Interviewer: The target is subunit 1 of the molybdopterin converting factor from Methanosarcina: MKIHVKFLATIREITGKPEIELEILPGDTVGTALQALQARYGPEFKEATTGTTAGGIPKVRFLVNGRNTDFLDGFETELKAGDVMVFVPPVAGG

The starting nanobody, numbered sequentially rather than by an antibody scheme, is: QVQLVESGGGLVQAGGSLRLSCAASGITSSIDFYGWYRQAPGKERELVAGILTGDSYTYYADSVKGRFTISRDNAKNTVYLQMNSLKPEDTAVYYCAAENFSYGAEEYWGQGTQVTVSS

Computed backbone of the complex, before any changes:
Amino acid sequence: MKIHVKFLATIREITGKPEIELEILPGDTVGTALQALQARYGPEFKEATTGTTAGGIPKVRFLVNGRNTDFLDGFETELKAGDVMVFVPPVAGG
Amino acid sequence: QVQLVESGGGLVQAGGSLRLSCAASGITSSIDFYGWYRQAPGKERELVAGILTGDSYTYYADSVKGRFTISRDNAKNTVYLQMNSLKPEDTAVYYCAAENFSYGAEEYWGQGTQVTVSS
């Protein structure tokens, strides 16, 4: 089954595409989808999507169907067919 | 404290239009996302439209795509939901929400405004 993945701002620059489809299995989560995408796009993508900035905020936030996953189950948020998962990097300084 | 006040709800005939407004005040840090949610009797609250403040990304639920438009007026700290081609199934309490993503997600809610679409 497939989900839609959208890449914003600096993440889009790394992938070279604003949007892709990602094949998932039942039981896949935001976390497992992230790991699959890090494997696909390599170390620059992994660095940009892992950990926090120097200011202590996450390097990327995720929306699933418009909802920030921090208000769901975080990396454990379950994905379903047709979901839209968005990579939101930190707001540029203004 | 961030405060959100919705307005613009009411009774409208099917096929009609309404424009909801959400005025935000008490903002001392950034707001990263505004969302319009709705909750019909006996149903869970659902996000129908959302807008990121630092990007041009907008989200619409499938049930409202092409009929609803979310927009912002930065100068007034106001978010709008233009609702066109309204249907009885759009009847719900509509809530505005504002989210800060910086240091642990924070979410603020308005009191809601009733929208009733008669057939």

Where do they meet?

Designer: The nanobody covers hydrophobic target strand residues, including Leu8, Leu63, Val86 and Val88, along with nearby Arg61, the Asn65 to Asn68 loop, and helical Asp70 and Phe71. All structures and binding outcomes here are predicted by a model, not measured. Each mutant is compared with the incumbent, the best design so far.

Interviewer: What happens with Tyr57 to Lys, in the binder's CDR2?

Designer: Tyr57 lies against the target's Lys6, Leu63 and Val86. With lysine, predicted binding is much weaker, and no reliable pose emerges. A positive charge probably suits neither the hydrophobic patch nor the neighboring Lys6.

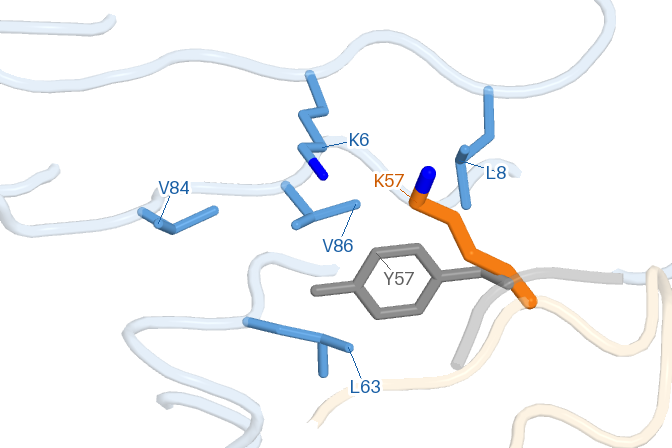
Tyr57 to Lys, overlaid on the incumbent's pose near target Lys6, Leu63 and Val86, with the old side chain gray, the new orange and the target blue. Here and below, any dashes link polar atoms that lie close in one sampled model; the text follows the consensus of the predictions, so the two can differ.

Interviewer: And Tyr57 to Phe together with Asp55 to Ile?

Designer: Asp55, also in CDR2, touches target Leu8. Predicted affinity is about unchanged, so the starting design stays. Ile55 reaches Leu8 and Pro89, Phe57 rests on Leu8 and Val86, and binder Tyr103 leaves target Ile57. The tyrosine hydroxyl looks dispensable, though the two replacements could offset each other.

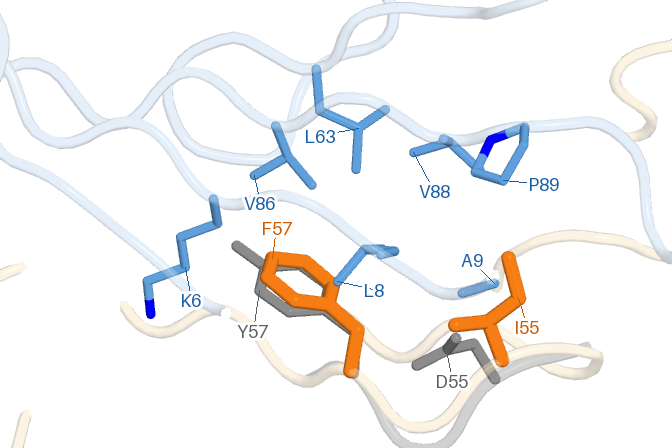
Asp55 to Ile and Tyr57 to Phe, with target Leu8, Val86 and Pro89.

Interviewer: What about Ala105 to Tyr, in CDR3?

Designer: Ala105 sits against the target's Asp70 and Phe71. The calculation strongly disfavors this mutant and cannot place it with confidence. The ring may be hard to accommodate where a methyl group already meets the helix.

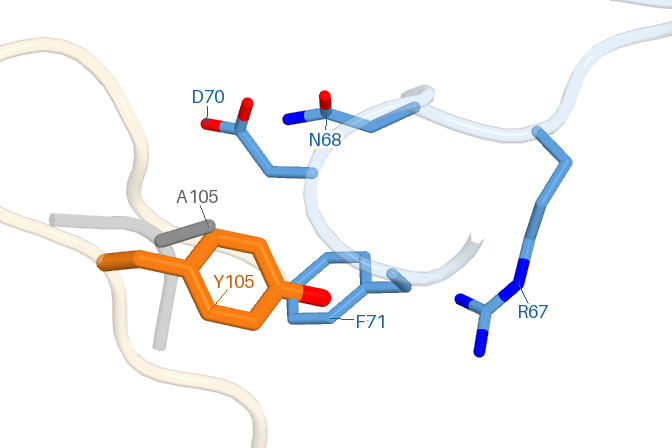
Ala105 to Tyr, overlaid on the incumbent's pose beside target Asp70 and Phe71.

Interviewer: Suppose Asp32 to Asn is paired with Tyr57 to Asp.

Designer: Asp32, in CDR1, only grazes target Val91, while Tyr57 covers Lys6, Leu63 and Val86. The pair is expected to hurt badly, and the pose becomes uncertain. I suspect the carboxylate on the hydrophobic patch, but the effects aren't separated.

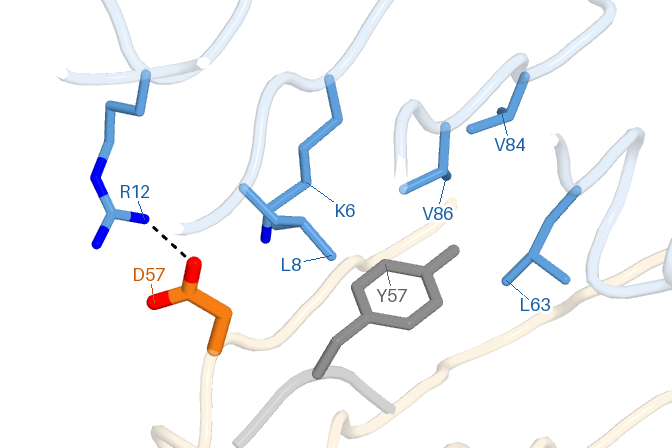
Tyr57 to Asp, with target Lys6, Leu63 and Val86.

Interviewer: How does Phe101 to Arg fare?

Designer: This CDR3 ring contacts target Arg61, Leu63 and Asn68, and its backbone hydrogen-bonds to Arg61. Predicted affinity falls sharply, with no dependable pose. Arginine likely sacrifices the ring's packing while bringing a like charge toward Arg61.

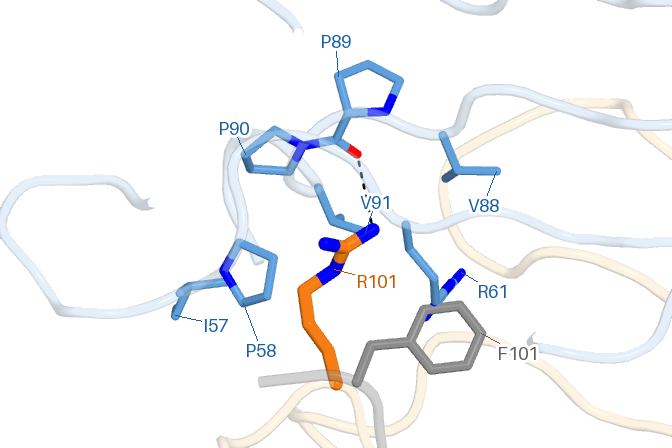
Phe101 to Arg, with target Arg61, Val88 and Pro89.

Interviewer: What does Phe33 to Met do?

Designer: Phe33, in CDR1, just brushes the target's Leu63 and Gly66. Predicted binding is stronger, and this mutant becomes the incumbent. Met33 settles onto Leu63, perhaps because a flexible hydrophobic chain fits where a rigid ring cannot. Elsewhere, binder Tyr37 gains packing against Arg67 and binder Glu99 hydrogen-bonds to Asn68, while Phe101 loses its contact with Asn68.

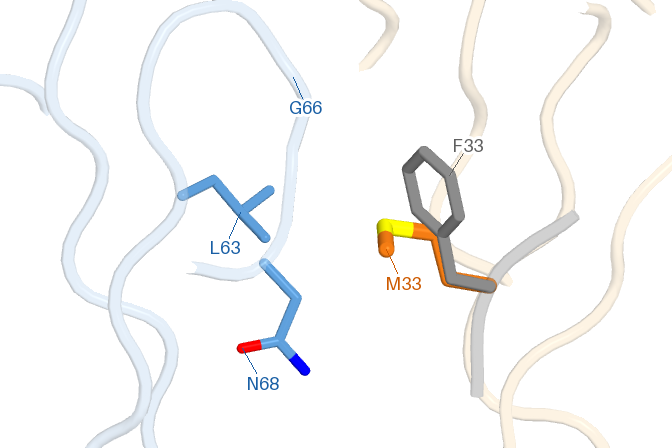
Phe33 to Met, with target Leu63, Gly66 and Asn68.

Interviewer: And Tyr103 to Ser, in CDR3?

Designer: In the incumbent, Tyr103 has no consistent partner on the target. The calculation shows no real preference, so tyrosine stays. Ser103 skims target Arg61, and binder Tyr57 slips off Lys6. The ring at 103 apparently contributes little.

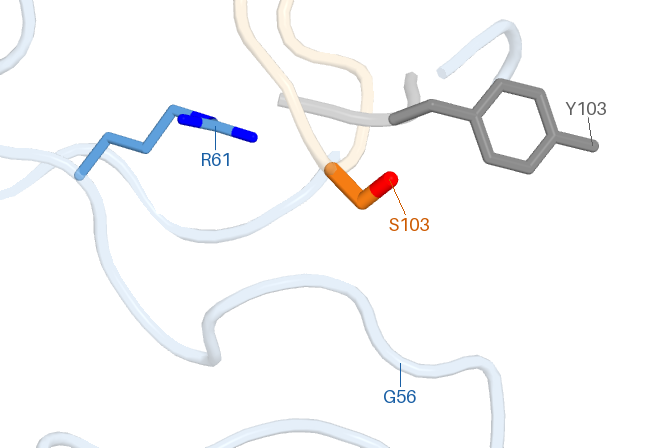
Tyr103 to Ser, with target Gly56 and Arg61.

Interviewer: Next door, what about Gly104 to Asp?

Designer: Gly104 makes only glancing contact with target Arg61. Predicted binding stays about level, and glycine is kept. One might imagine a salt bridge to Arg61, but Asp104 finds no steady partner. Being near an opposite charge doesn't guarantee pairing.

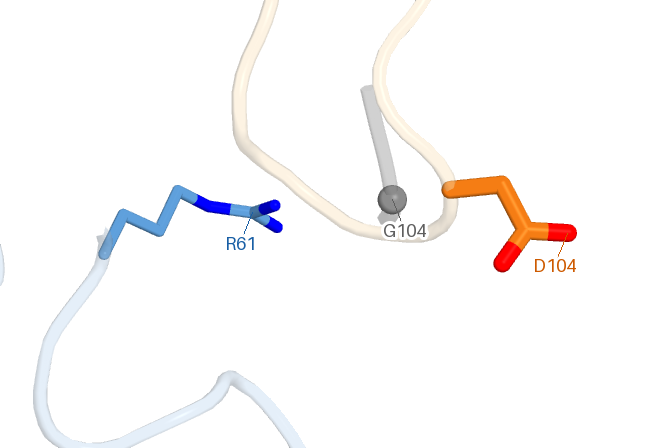
Gly104 to Asp, with target Arg61.

Interviewer: What comes of Glu99 to Trp?

Designer: Glu99, in CDR3, hydrogen-bonds to target Asn68 and lies against it and Phe71; in the starting design it forms a salt bridge with Arg67. The mutant is expected to be a far weaker binder, and its pose is unresolved. Tryptophan probably crowds this polar spot while removing a useful carboxylate.

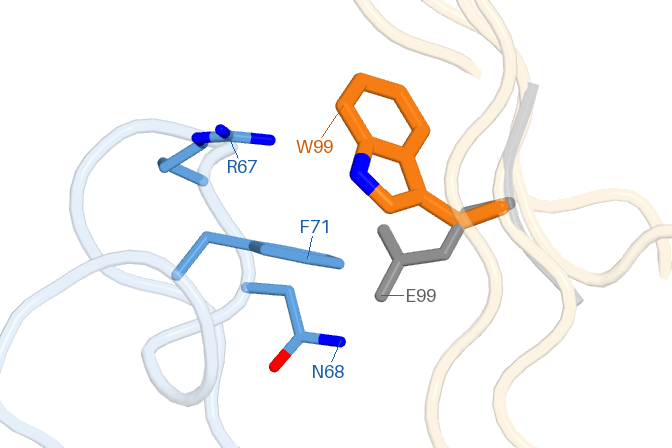
Glu99 to Trp, overlaid on the incumbent's pose near target Arg67, Asn68 and Phe71.

Interviewer: And Phe101 to Trp?

Designer: Phe101 now contacts target Arg61, through both packing and its backbone hydrogen bond. Predicted affinity rises, so Trp101 joins Met33 in the incumbent. It keeps those contacts and adds Leu63 and Asn68, suggesting that the larger ring spans the site better. Met33 also reaches Gly66. That comes despite losing Tyr37's packing on Arg67, Tyr57's contact with Lys6, and a hydrogen bond from binder Tyr59 to the Asn65 backbone.

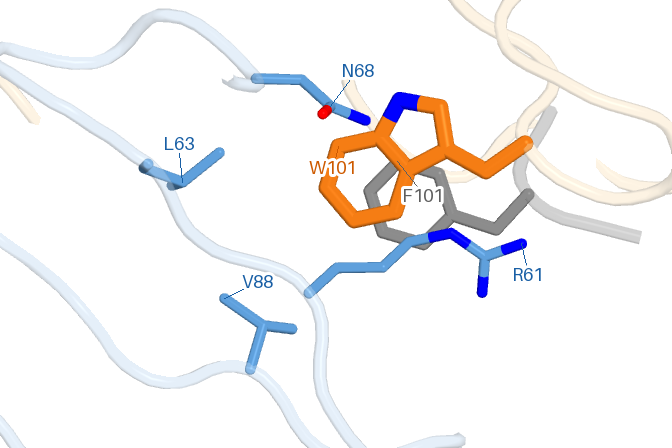
Phe101 to Trp, with target Arg61, Leu63, Asn68 and Val88.

Interviewer: What is the effect of Tyr59 to Lys?

Designer: Tyr59, in CDR2, leans on the target loop at Asn65 and Gly66. The replacement is expected to hurt greatly, and no convincing pose is found. A flat ring can cover the backbone exposed at a glycine, which a flexible, charged chain presumably does poorly.

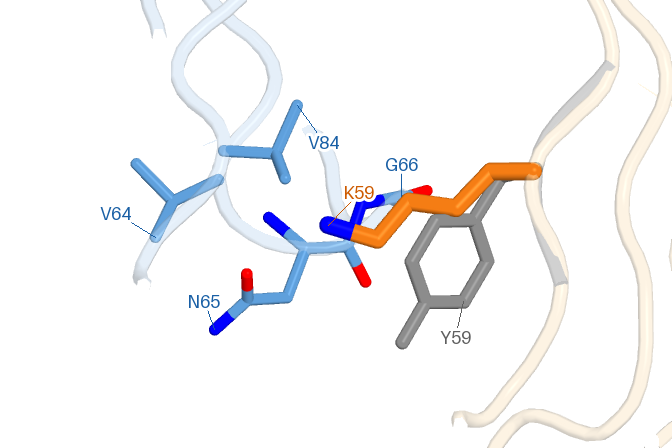
Tyr59 to Lys, overlaid on the incumbent's pose beside target Asn65 and Gly66.

Interviewer: Take Met33 to Gln combined with Ala105 to Met.

Designer: Met33 touches target Leu63 and Gly66, and Ala105 touches Phe71. Predicted binding is far weaker. Yet Gln33 keeps Leu63 and hydrogen-bonds to the Gly66 backbone, while Met105 meets Asp70 and Phe71, so the contacts don't explain the drop. Burying a polar amide or adding bulk at the helix could each be responsible.

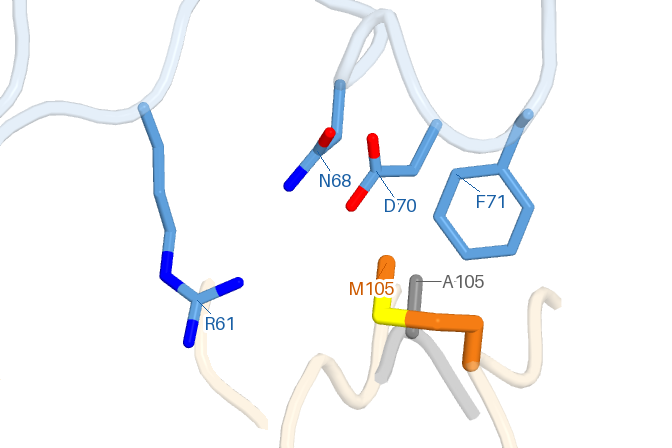
Ala105 to Met, with target Asp70 and Phe71.

Interviewer: How about Asp55 to Phe with Ser56 to Asp?

Designer: Asp55 touches only target Leu8, and its CDR2 neighbor Ser56 has no lasting contact. The calculation favors the pair, and both enter the incumbent. Phe55 spreads across Leu8, Ala9, Val88, Pro89 and Val91, and binder Leu52 gains Leu63. Asp56 still makes no steady contact. Covering that hydrophobic surface with a ring is the plausible explanation, although neither replacement is tested alone.

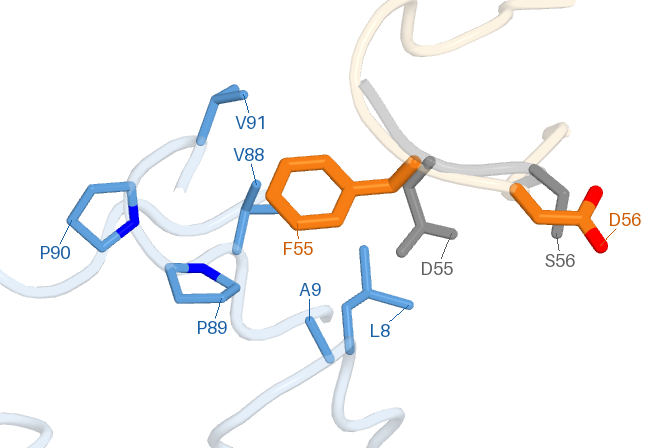
Asp55 to Phe and Ser56 to Asp, with target Leu8, Ala9, Val88, Pro89 and Val91.

Interviewer: What does Trp101 to Lys give?

Designer: Trp101 now lies against target Arg61, Leu63, Asn68 and Val88, with its backbone bonded to Arg61. Predicted affinity drops steeply. Lys101 hardly reaches Arg61, and although binder Asp32 gains a salt bridge to that arginine and Glu99 a hydrogen bond to Asn68, these seem not to make up for the ring. Arginine at this position points the same way.

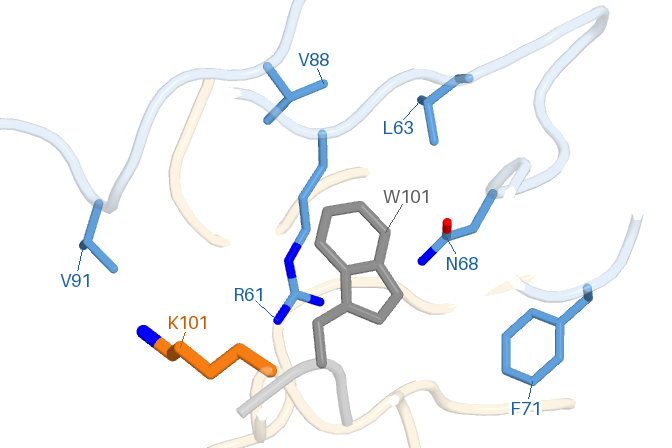
Trp101 to Lys, with target Arg61, Leu63, Asn68 and Val88.

Interviewer: And Trp101 to Gln?

Designer: This removes the same ring without adding a charge. The mutant is expected to be a weaker binder. Gln101 rests on target Arg61 and hydrogen-bonds to Asp70, and binder Asp32 and Glu99 both form salt bridges with Arg61. However, position 101 loses Leu63, Asn68, Val88 and its backbone bond, and Tyr57 leaves Leu8. Aromatic packing appears worth more here than the new polar links.

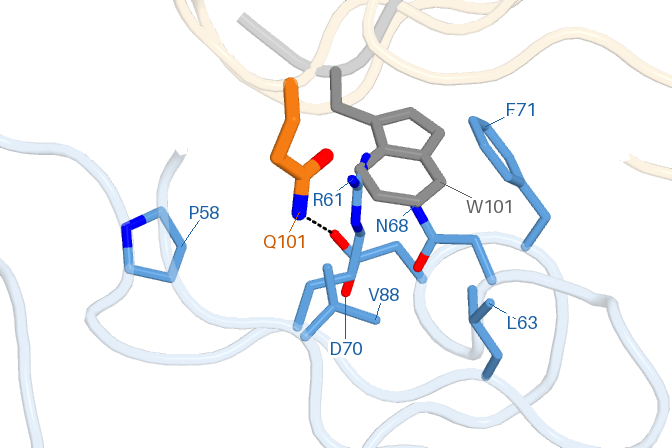
Trp101 to Gln, with target Arg61, Leu63, Asp70 and Val88.

Interviewer: What about Tyr57 to Ile?

Designer: The incumbent's Tyr57 covers target Leu8, Leu63 and Val86. Isoleucine is heavily disfavored by the calculation. It retains only Leu8, and Met33 loses Leu63 too. Hydrophobicity alone seems insufficient, as a short, branched chain lacks the ring's reach.

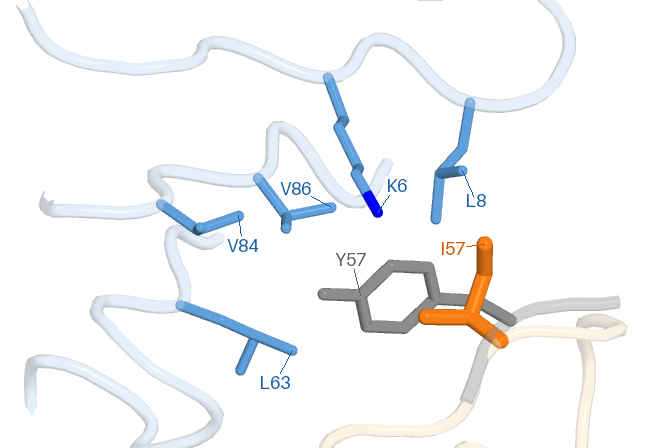
Tyr57 to Ile, with target Leu8, Leu63 and Val86.

Interviewer: How does Ala105 to Trp turn out?

Designer: Ala105 sits against target Asp70 and Phe71, and with tryptophan predicted binding is weaker. Trp105 touches the same residues, while Met33 comes off Leu63, so the bulk may shift the binder without gaining a partner. Size isn't the whole story, since the smaller tyrosine costs more, albeit in an earlier design.

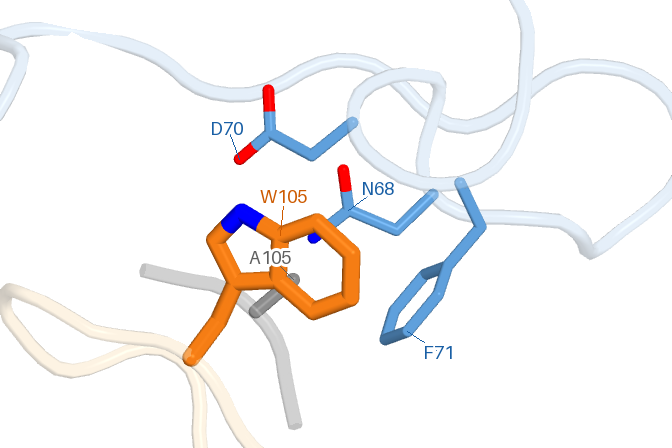
Ala105 to Trp, with target Asn68, Asp70 and Phe71.

Interviewer: And Tyr57 to Met?

Designer: Again the ring covering target Leu8, Leu63 and Val86 is removed. The replacement is expected to hurt, though less than isoleucine. Met57 holds Leu8 and Val86 but misses Leu63. Its length probably recovers part of what a broad aromatic face provides.

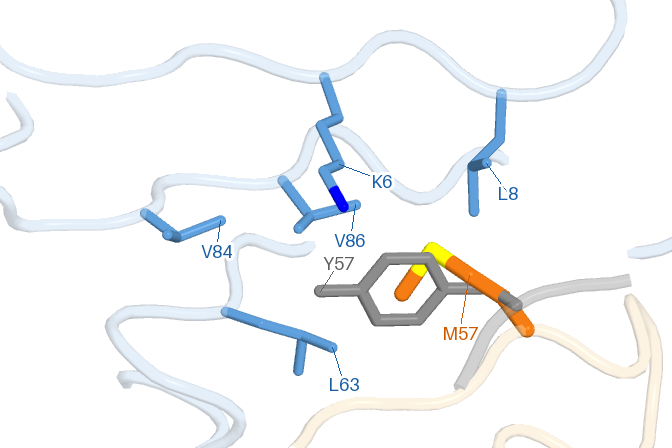
Tyr57 to Met, with target Leu8, Leu63 and Val86.

Interviewer: Which design comes out best overall?

Designer: The one carrying Phe33 to Met, Asp55 to Phe, Ser56 to Asp and Phe101 to Trp. Its predicted binding is far stronger than the starting design's, and its interface is modelled with confidence. Its sequence is: QVQLVESGGGLVQAGGSLRLSCAASGITSSIDMYGWYRQAPGKERELVAGILTGFDYTYYADSVKGRFTISRDNAKNTVYLQMNSLKPEDTAVYYCAAENWSYGAEEYWGQGTQVTVSS

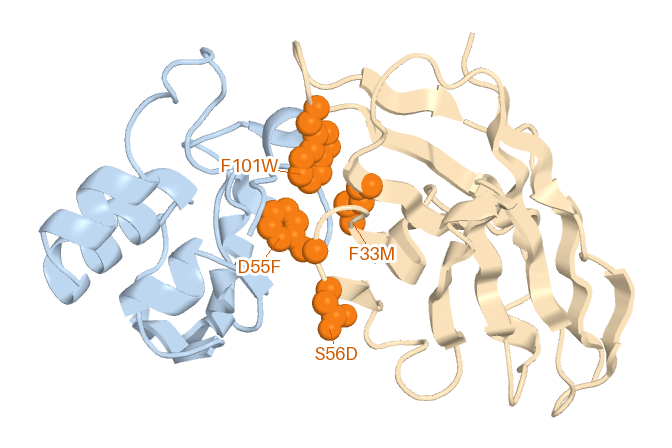
The final complex, with the target pale blue, the binder pale orange and side chains that differ from the start as orange spheres.

Interviewer: So what does this target want from a binder?

Designer: The predictions favor broad aromatic cover of its hydrophobic strands. On the binder, that means Trp101 over the target's Arg61, Leu63 and Val88, a ring at 57 over Leu8, Leu63 and Val86, and probably Phe55, accompanied by Asp56, over the patch around Leu8 and Pro89. Flexible Met33 suits Leu63, and Tyr59 suits the Asn65 and Gly66 loop.

The polar side of the modelled interface centers on target Arg67, which forms salt bridges with binder Glu99 and Glu107 and a hydrogen bond with framework Tyr37, though only Glu99 is probed. Position 105 is best left as alanine, while 103 and 104 tolerate the changes tried without gain.

The predictions argue against lysine at 57, 59 or 101, arginine or glutamine at 101, nonaromatic chains at 57, and bulky rings at 99 or 105. Where polar contacts are gained at the cost of aromatic packing, predicted binding is weaker.